# Mutating a nanobody against a DUF2958 domain protein

The target was a DUF2958 domain-containing protein from Pseudomonadota: METLTAPHPTIAHLFDADEWSQLLMNGRIANRVHTDPVPVVKPFTPHADWVWLVAEIHPEDGDTAMGLIDNGQGFPVKGYFRLSDITDPSKPPVYKDLNFHLRPKRPLSEHYADAVKAGAITI

The starting binder was a nanobody (VHH): QLQLVESGGGLVQAGGSLRLSCTASGSTTSMGWFRQGPGKEREFVASIDVSDGSRYYVDSVKGRFTISRDNAKNTLYLQMNSLKSEDTAVYYCAAKDRYNINRFTHWGKGTRVTVSS

Here is the predicted structure of the unmutated complex.
Amino acid sequence: METLTAPHPTIAHLFDADEWSQLLMNGRIANRVHTDPVPVVKPFTPHADWVWLVAEIHPEDGDTAMGLIDNGQGFPVKGYFRLSDITDPSKPPVYKDLNFHLRPKRPLSEHYADAVKAGAITI
Amino acid sequence: QLQLVESGGGLVQAGGSLRLSCTASGSTTSMGWFRQGPGKEREFVASIDVSDGSRYYVDSVKGRFTISRDNAKNTLYLQMNSLKSEDTAVYYCAAKDRYNINRFTHWGKGTRVTVSS
Repeated sequence: METLTAPHPTIAHLFDADEWSQLLMNGRIANRVHTDPVPVVKPFTPHADWVWLVAEIHPEDGDTAMGLIDNGQGFPVKGYFRLSDITDPSKPPVYKDLNFHLRPKRPLSEHYADAVKAGAITI
Repeated sequence: QLQLVESGGGLVQAGGSLRLSCTASGSTTSMGWFRQGPGKEREFVASIDVSDGSRYYVDSVKGRFTISRDNAKNTLYLQMNSLKSEDTAVYYCAAKDRYNINRFTHWGKGTRVTVSS
């Protein structure tokens, strides 16, 4: 099985090399066992109020992500989303929170519980 | 009640420069600029995280606009250089607070920028 070494150019601005490798590893491990990974990157859209926490990327396609989704409407969701979909050129530009790596490392389940209570991602 | 008051808008020739200012009456966690051109939806221009100075820009203004903040004066700036007619818009100051760190919930009344060709 070939390892994806770089993200597709349209999503590349969301990941540095270490983050990309970690997310693929998280996805690989999740294929074999139940896991609760620490989110690695936080994409967001300032105008459209969307925030994501990305905890896994499926190694098979380098595009299917798992994490938290918050569209600003009070009901954050844990689930899957396509990186190519959220970065679609017809949609508002998606940015990377440049300081997310400095935040405390906590499992996705803890962030999800906090988000449900608050009605929004709180990191 | 957080108040945001913009200033610095006006009429300028293409290729010229303007500096927008926005003074906040209280504490913010992030501040930014949005703009709304004629017949268009409001769009993000730039923002700055107050605590660490991280800056974000929409691609169309990178290299031409610079966001900055004077912490002592609680004042946000947007330096706009190499202005183009498509930069014509009402520019709005916006802010986030500690109660919702991921959404801009505070807005100024706007300042008009008109770029003539």

Numbering runs sequentially along each chain and follows no antibody scheme. All structures and binding effects were computed, and none was tested experimentally.

The site consisted mostly of target loops. Binder F34, R42 and F44 gathered around target P46 and H47, binder Y56 lay against target F44 and L98, and binder D52 and S54 hydrogen-bonded to target N99. In the binder's CDR3 loop, I101 and N102 met the target's C-terminal end, while R103 rested on target D49 and G72. Each round mutated the incumbent, the best design so far.

## Round 1: R103Q

The predicted grip of the R103Q variant on the target loosened. Binder R103 had packed against target D49 and G72 and hydrogen-bonded to the G72 backbone. The variant could not be placed reliably, but a shorter, neutral side chain may suit this acidic spot less well. The starting design remained the incumbent.

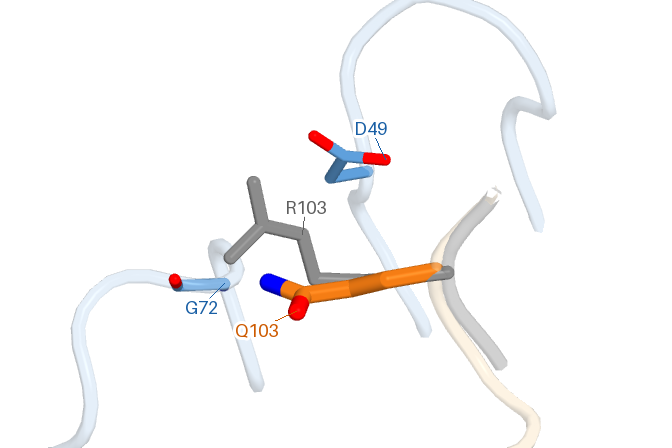
R103Q overlaid on the earlier pose, with the old side chain gray, the new one orange, and target D49 and G72 blue. These views use one predicted model apiece and draw its polar contacts as dashes; some don't hold up in repeat predictions, and the text doesn't count them.

## Round 2: D52K and Y56D

D52K with Y56D rendered the binder less sticky in the model, and both were dropped. Binder D52 had hydrogen-bonded to target N99, and Y56 had covered target F44 and L98. The new contacts were uncertain. Putting a charge against that hydrophobic patch was a plausible cost, though neither mutation was isolated.

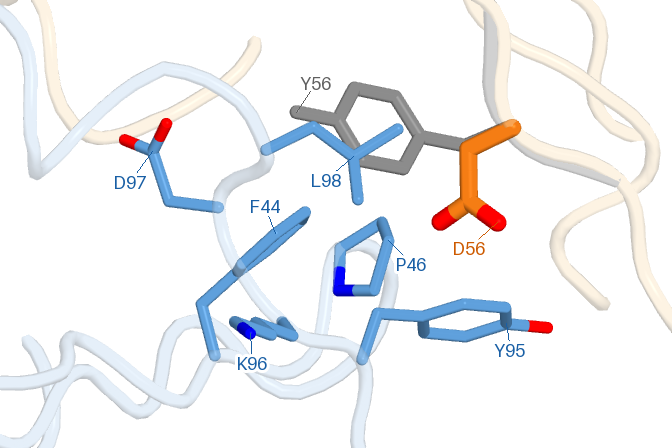
Y56D overlaid on the earlier pose, near target F44, Y95 and L98.

## Round 3: S54D and N102H

Modelled with the target, the S54D and N102H variant was seemingly a weaker binder and was discarded. Binder S54 had hydrogen-bonded to target N99. Binder N102 had packed against target V51 while bonding to target K42 and the I121 backbone. No dependable pose emerged to show which replacement mattered more.

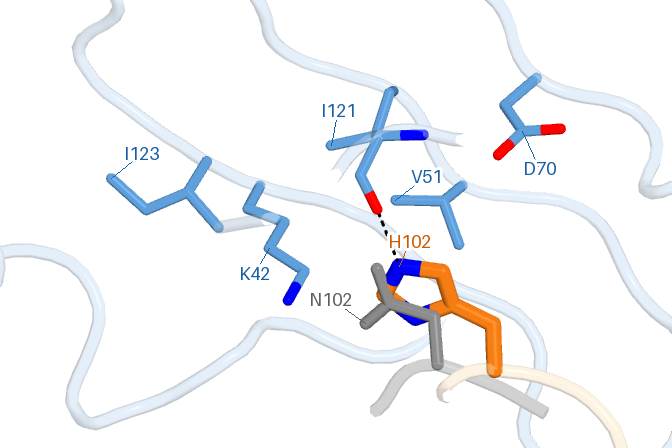
N102H among target K42, V51, D70, I121 and I123.

## Round 4: S54E

S54E alone loosened the computed grip, so the incumbent stood. The model left open what replaced the serine's hydrogen bond to target N99. Glutamate may have been too long for the space, or its charge unwelcome near binder D52.

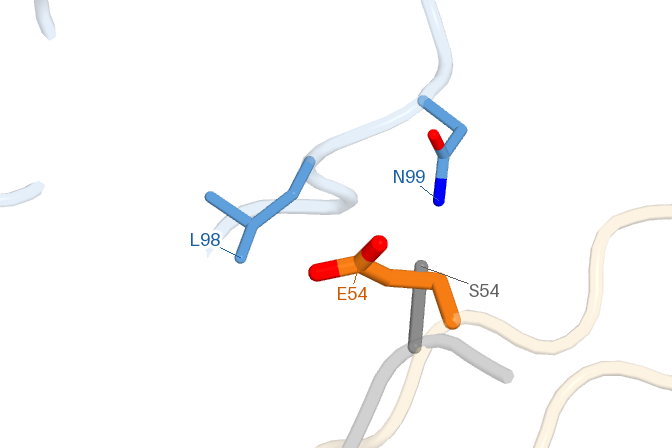
S54E beside target L98 and N99.

## Round 5: Y56Q

Y56Q was predicted to make the binder less sticky and was not kept. The tyrosine had combined packing against target F44 and L98 with a hydrogen bond to the L98 backbone. Glutamine's placement was unresolved, but since it can also form hydrogen bonds, the result suggested that the ring's surface or reach mattered.

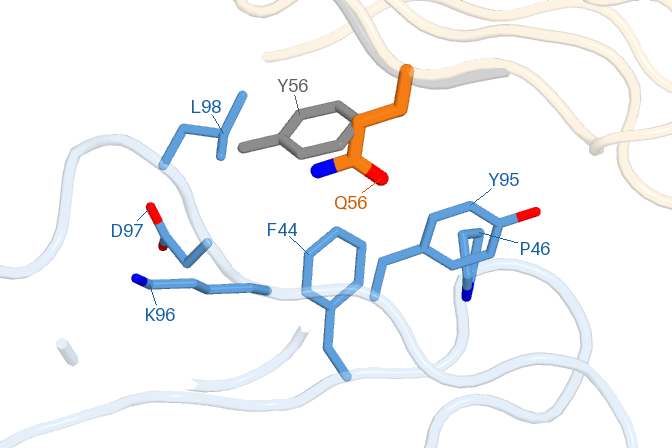
Y56Q superimposed on the earlier pose, near target F44, Y95 and L98.

## Round 6: D52G and S54P

The variant carrying D52G and S54P was modelled as a far stronger binder and became the incumbent. Both positions gave up their hydrogen bonds to target N99. Binder G52 made no lasting contact, while P54 packed against target L98 and N99.

Exposed hydrogen bonds compete with water, so trading them for nonpolar packing may have paid off. Glycine and proline may also have favored a better loop shape. Their separate shares were unknown.

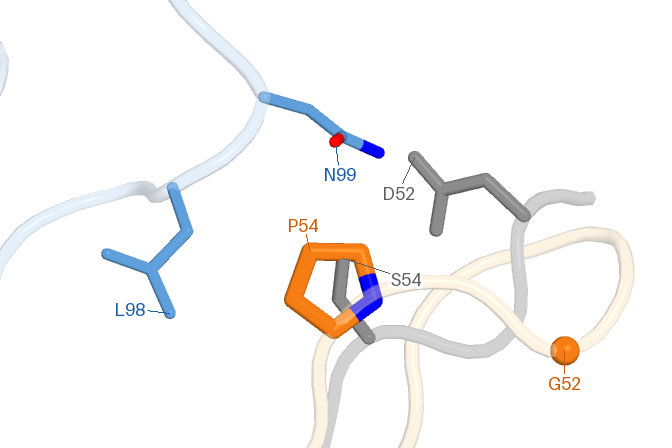
S54P and D52G with target L98 and N99.

## Round 7: N102Y and R103N

With N102Y and R103N, the predicted grip loosened sharply, and the pair was rejected. In the incumbent, binder N102 hydrogen-bonded to target K42 and the backbones of I121 and I123, and binder R103 formed a salt bridge with target D49. The variant had no trustworthy pose. Tyrosine may have crowded the polar network, and a neutral asparagine could not supply the salt bridge.

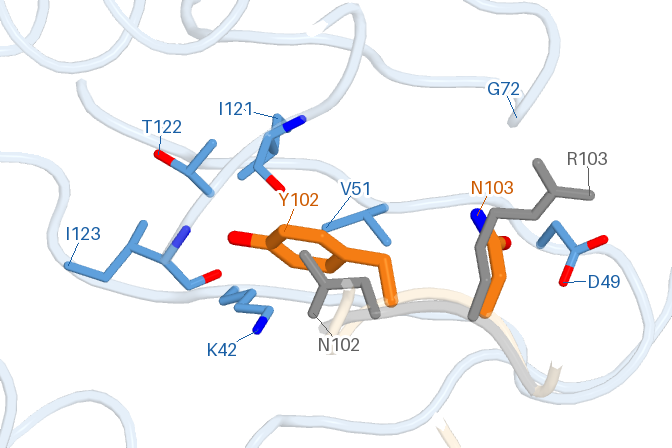
N102Y and R103N overlaid on the earlier pose, near target K42, D49, V51 and I121.

## Round 8: P54S and N102H

P54S with N102H left the binder much less sticky in the model, and the incumbent stayed. The mutations removed the proline that lay against target L98 and N99 and the asparagine that bonded to target K42. The resulting geometry was unclear. Histidine at 102 had again accompanied a loss, though again with a partner mutation.

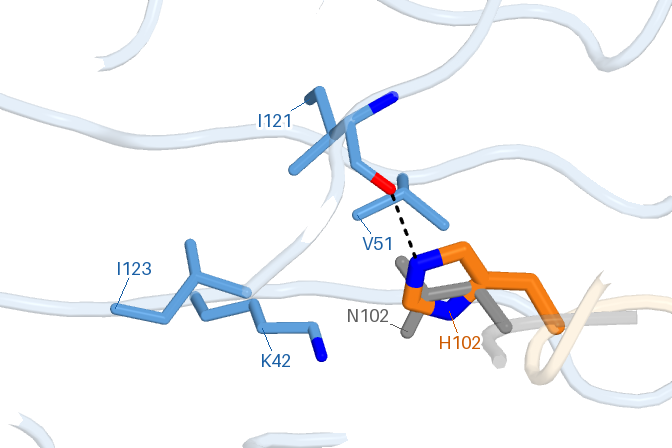
N102H with target K42, V51, I121 and I123.

## Round 9: D49Y and R103W

The D49Y and R103W variant was computed to be a far weaker binder and was set aside. Binder D49 had sat close to the like-charged target D97, so removing its charge might have helped. However, binder R103 also lost the charge that paired with target D49. The complex was too uncertain to show whether either aromatic ring fitted.

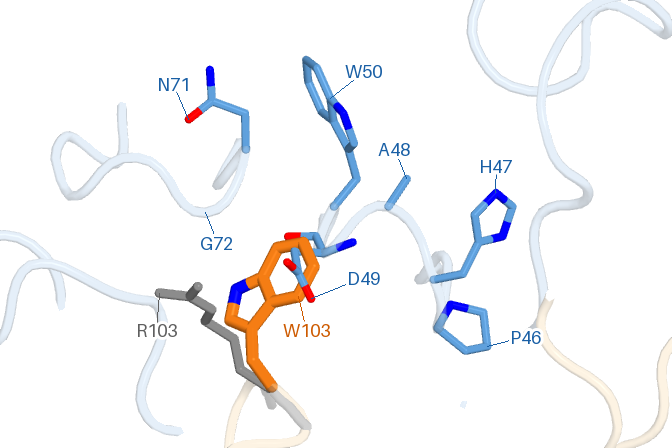
R103W superimposed on the earlier pose, near target H47, D49, N71 and G72.

## Round 10: D49W and F104I

D49W with F104I greatly loosened the modelled grip, and neither was carried forward. Binder F104 had only grazed target P46, and tryptophan removed the binder's negative charge near target D97. No reliable pose was available. Excess bulk at 49 and lost support for CDR3 at 104 were both possible causes.

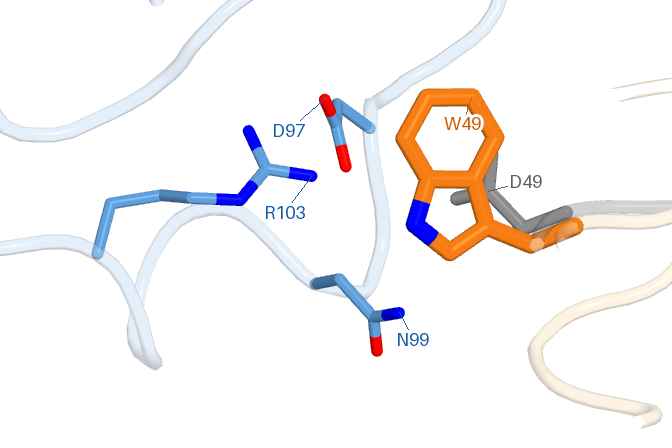
D49W overlaid on the earlier pose, near target D97, N99 and R103.

## Round 11: P54W and N102D

P54W and N102D together were predicted to make the binder far less sticky and were dropped. Their contacts could not be established. Aspartate resembles asparagine in shape but lacks its amide donor, which probably served the bonds to the target I121 and I123 backbone. Tryptophan may also have been too large for the proline's place against target L98.

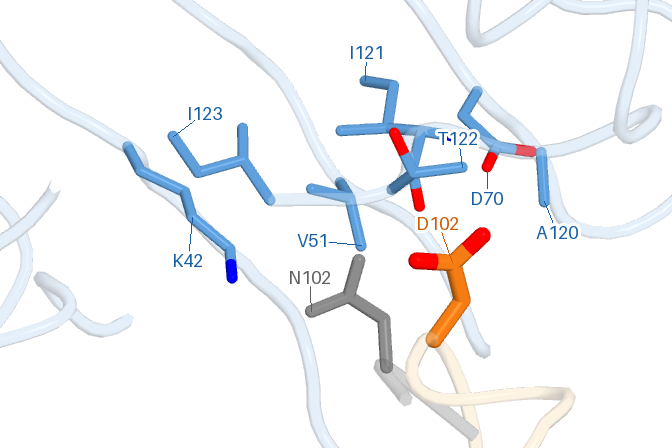
N102D laid onto the earlier pose, near target K42, D70, I121 and I123.

## Round 12: N102R and R103H

Modelled in complex, the N102R and R103H variant seemed a much weaker binder, leaving the incumbent unchanged. Its position on the target was doubtful. Arginine at 102 would bring a long, positive side chain toward target K42, formerly a hydrogen-bond partner, while a mostly neutral histidine at 103 would pair poorly with target D49.

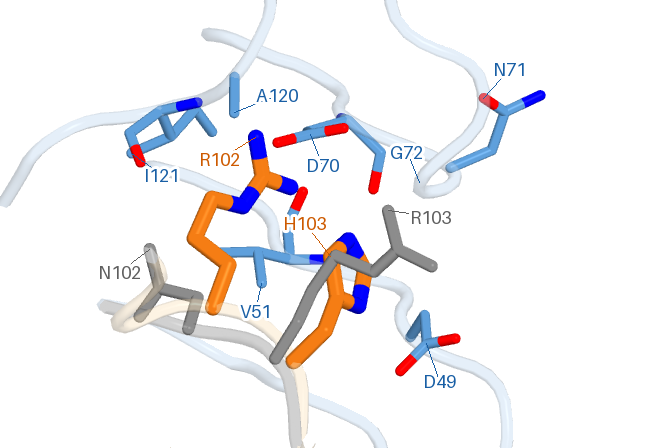
N102R and R103H overlaid on the earlier pose, near target D49, V51, D70 and I121.

## Round 13: Y99D

The predicted grip of the Y99D variant neither tightened nor loosened appreciably. Neither residue at binder position 99 held a persistent contact with the target, which probably explained why so large a chemical change was tolerated. The incumbent kept Y99.

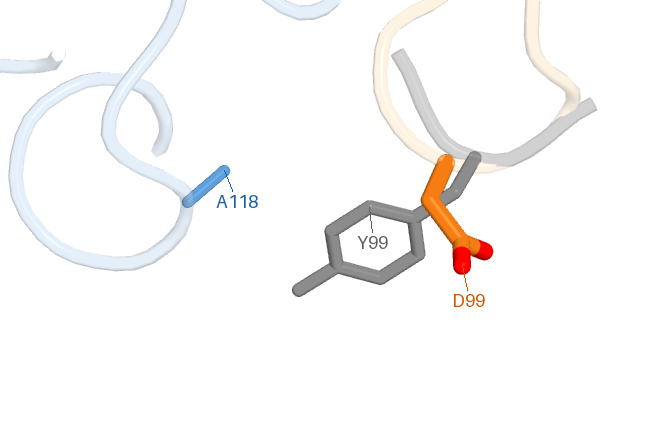
Y99D with target A118.

## Round 14: Y56K and N102E

Y56K with N102E rendered the modelled binder far less sticky, and both were discarded. Binder Y56 had spread across target F44, Y95 and L98, and binder N102 had linked target K42 with the C-terminal backbone. The variant found no convincing placement, perhaps because long, charged side chains disturbed both regions at once.

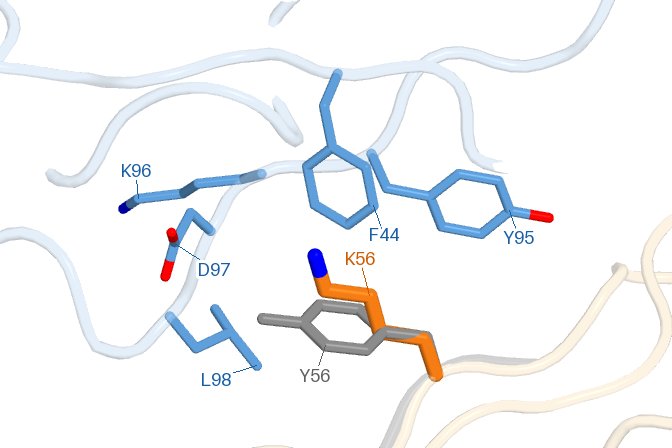
Y56K superimposed on the earlier pose, near target F44, Y95 and L98.

## Round 15: P54A and R55T

The P54A and R55T variant was predicted to be a stronger binder and became the incumbent. Binder A54 kept the packing against target L98 but not N99, and T55 brushed L98 where R55 had made no stable contact. Elsewhere, binder Y56 gained packing against target D97, and binder Y57 lost its backbone hydrogen bond to target Y95. The segment may have settled into a better fit, but neither mutation could be credited alone.

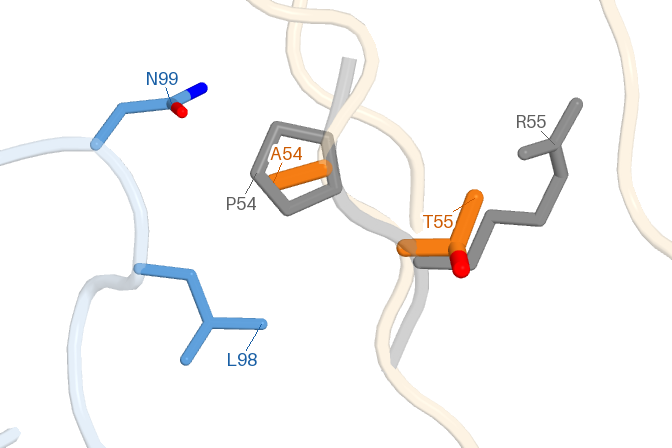
P54A and R55T beside target L98 and N99.

## Round 16: I101W

I101W loosened the computed grip and was not kept. Binder I101 had packed against target T122 and I123, whereas tryptophan held no consistent contact. The larger ring apparently could not use the surface that the compact, branched side chain had occupied.

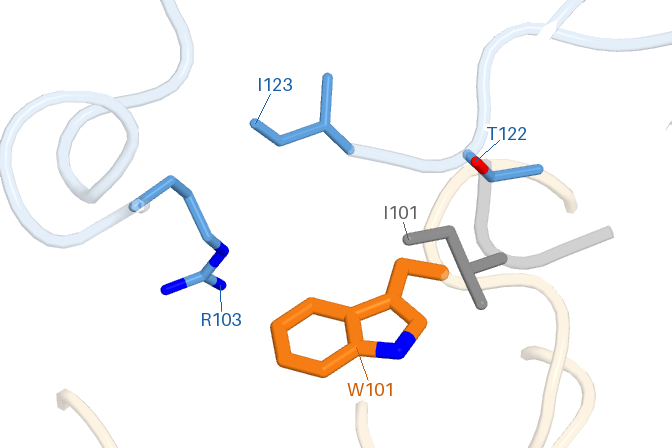
I101W with target R103, T122 and I123.

## Round 17: D97T

D97T made the binder stickier in the model and entered the incumbent. Binder position 97 made no sustained contact with the target before or after, so the contacts did not explain the gain.

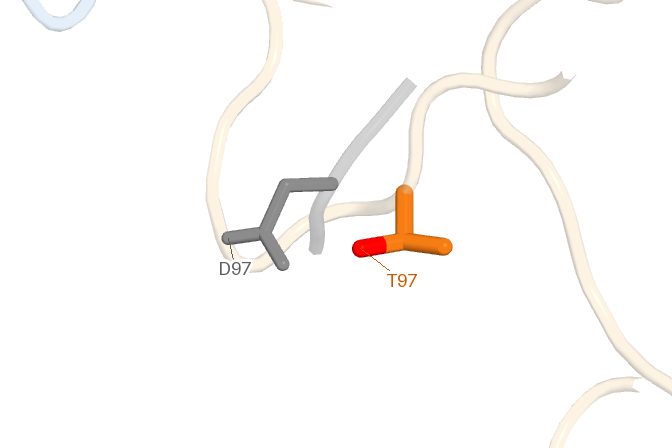
D97T, with no target residue close enough to be drawn.

## Round 18: D49Y and Y56W

The D49Y and Y56W variant was modelled as a far weaker binder and was rejected. Binder D49 had hydrogen-bonded to target N99 while sitting near the like charge of target D97. Y49 packed against both and bonded to D97 instead. Binder W56 kept the tyrosine's packing partners, but its hydrogen bond moved from the backbone of target L98 to that of K96. Binder R103 also gained packing against target G72.

These plausible-looking contacts did not readily explain the loss. The original hydrogen bonds may have mattered more, or the larger rings may have introduced strain.

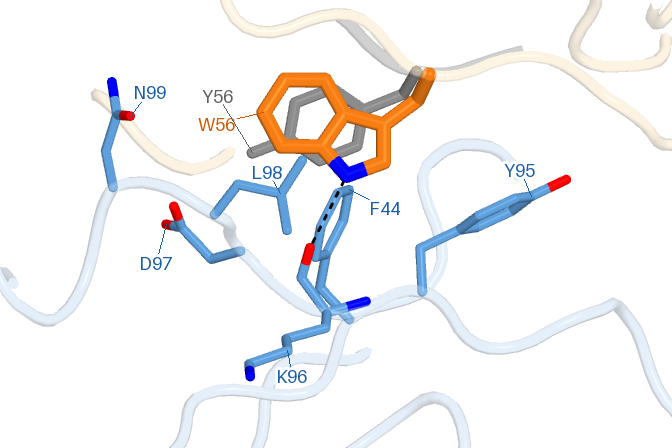
Y56W among target F44, Y95, K96, D97 and L98.

## Round 19: N102L

The predicted grip of the N102L variant loosened greatly, and the incumbent stood. The variant could not be positioned with confidence. Leucine is close to asparagine in size and might still cover target V51, but its side chain cannot hydrogen-bond to target K42 or the I121 and I123 backbone. Made alone, this mutation gave the clearest sign that the amide mattered.

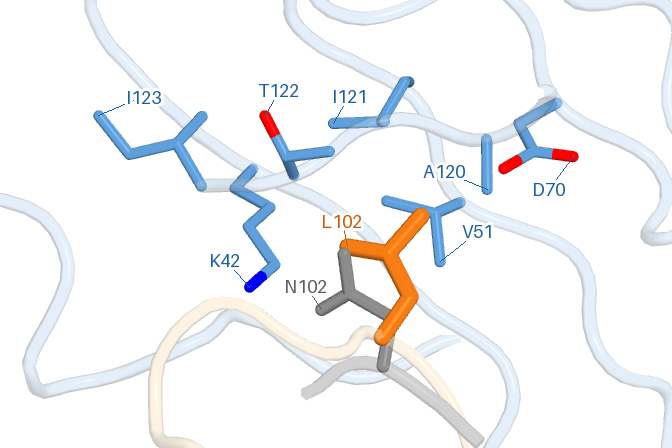
N102L among target K42, V51, I121 and I123.

## The final design and what the target favors

The best design came from round 17: QLQLVESGGGLVQAGGSLRLSCTASGSTTSMGWFRQGPGKEREFVASIDVSGGATYYVDSVKGRFTISRDNAKNTLYLQMNSLKSEDTAVYYCAAKTRYNINRFTHWGKGTRVTVSS

It carried D52G, S54A, R55T and D97T, and was predicted to bind far better than the start, with a confidently modelled interface.

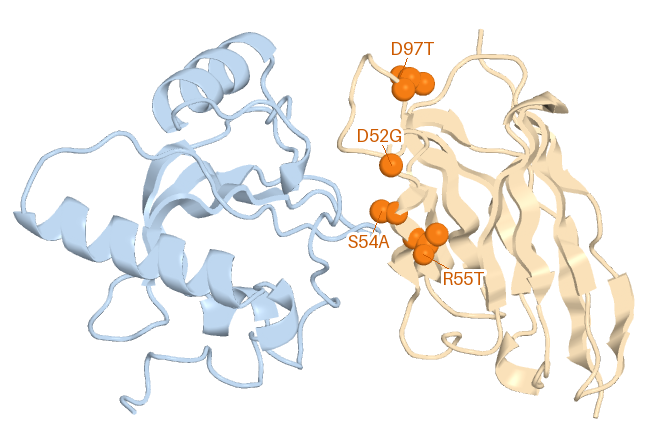
The final complex, with the target pale blue, the binder pale orange and the side chains that differ from the start as orange spheres.

The predictions favor a binder that pairs aromatic packing with a precise polar network. Binder position 56 is best served by tyrosine, which covers target F44, Y95, D97 and L98 and bonds to the L98 backbone. Position 102 calls for asparagine, bonding to target K42 and the I121 and I123 backbone. Position 103 favors arginine, which in the final model forms salt bridges with target D49 and D70. Every variant altering these positions had weaker predicted binding. Binder I101 adds compact hydrophobic packing against target T122 and I123, while binder F34, R42 and F44 engage the target's P46 and H47 loop but were never varied.

Near target L98 and N99, the predictions favor small, uncharged binder residues: glycine at 52, alanine or proline at 54 and threonine at 55, although these gains came from paired mutations. They also favor threonine at binder position 97, for reasons the contacts leave open. They argue against acidic residues at 54, tryptophan at 101 and, less certainly because other mutations came along, large aromatic rings at 49 and 54.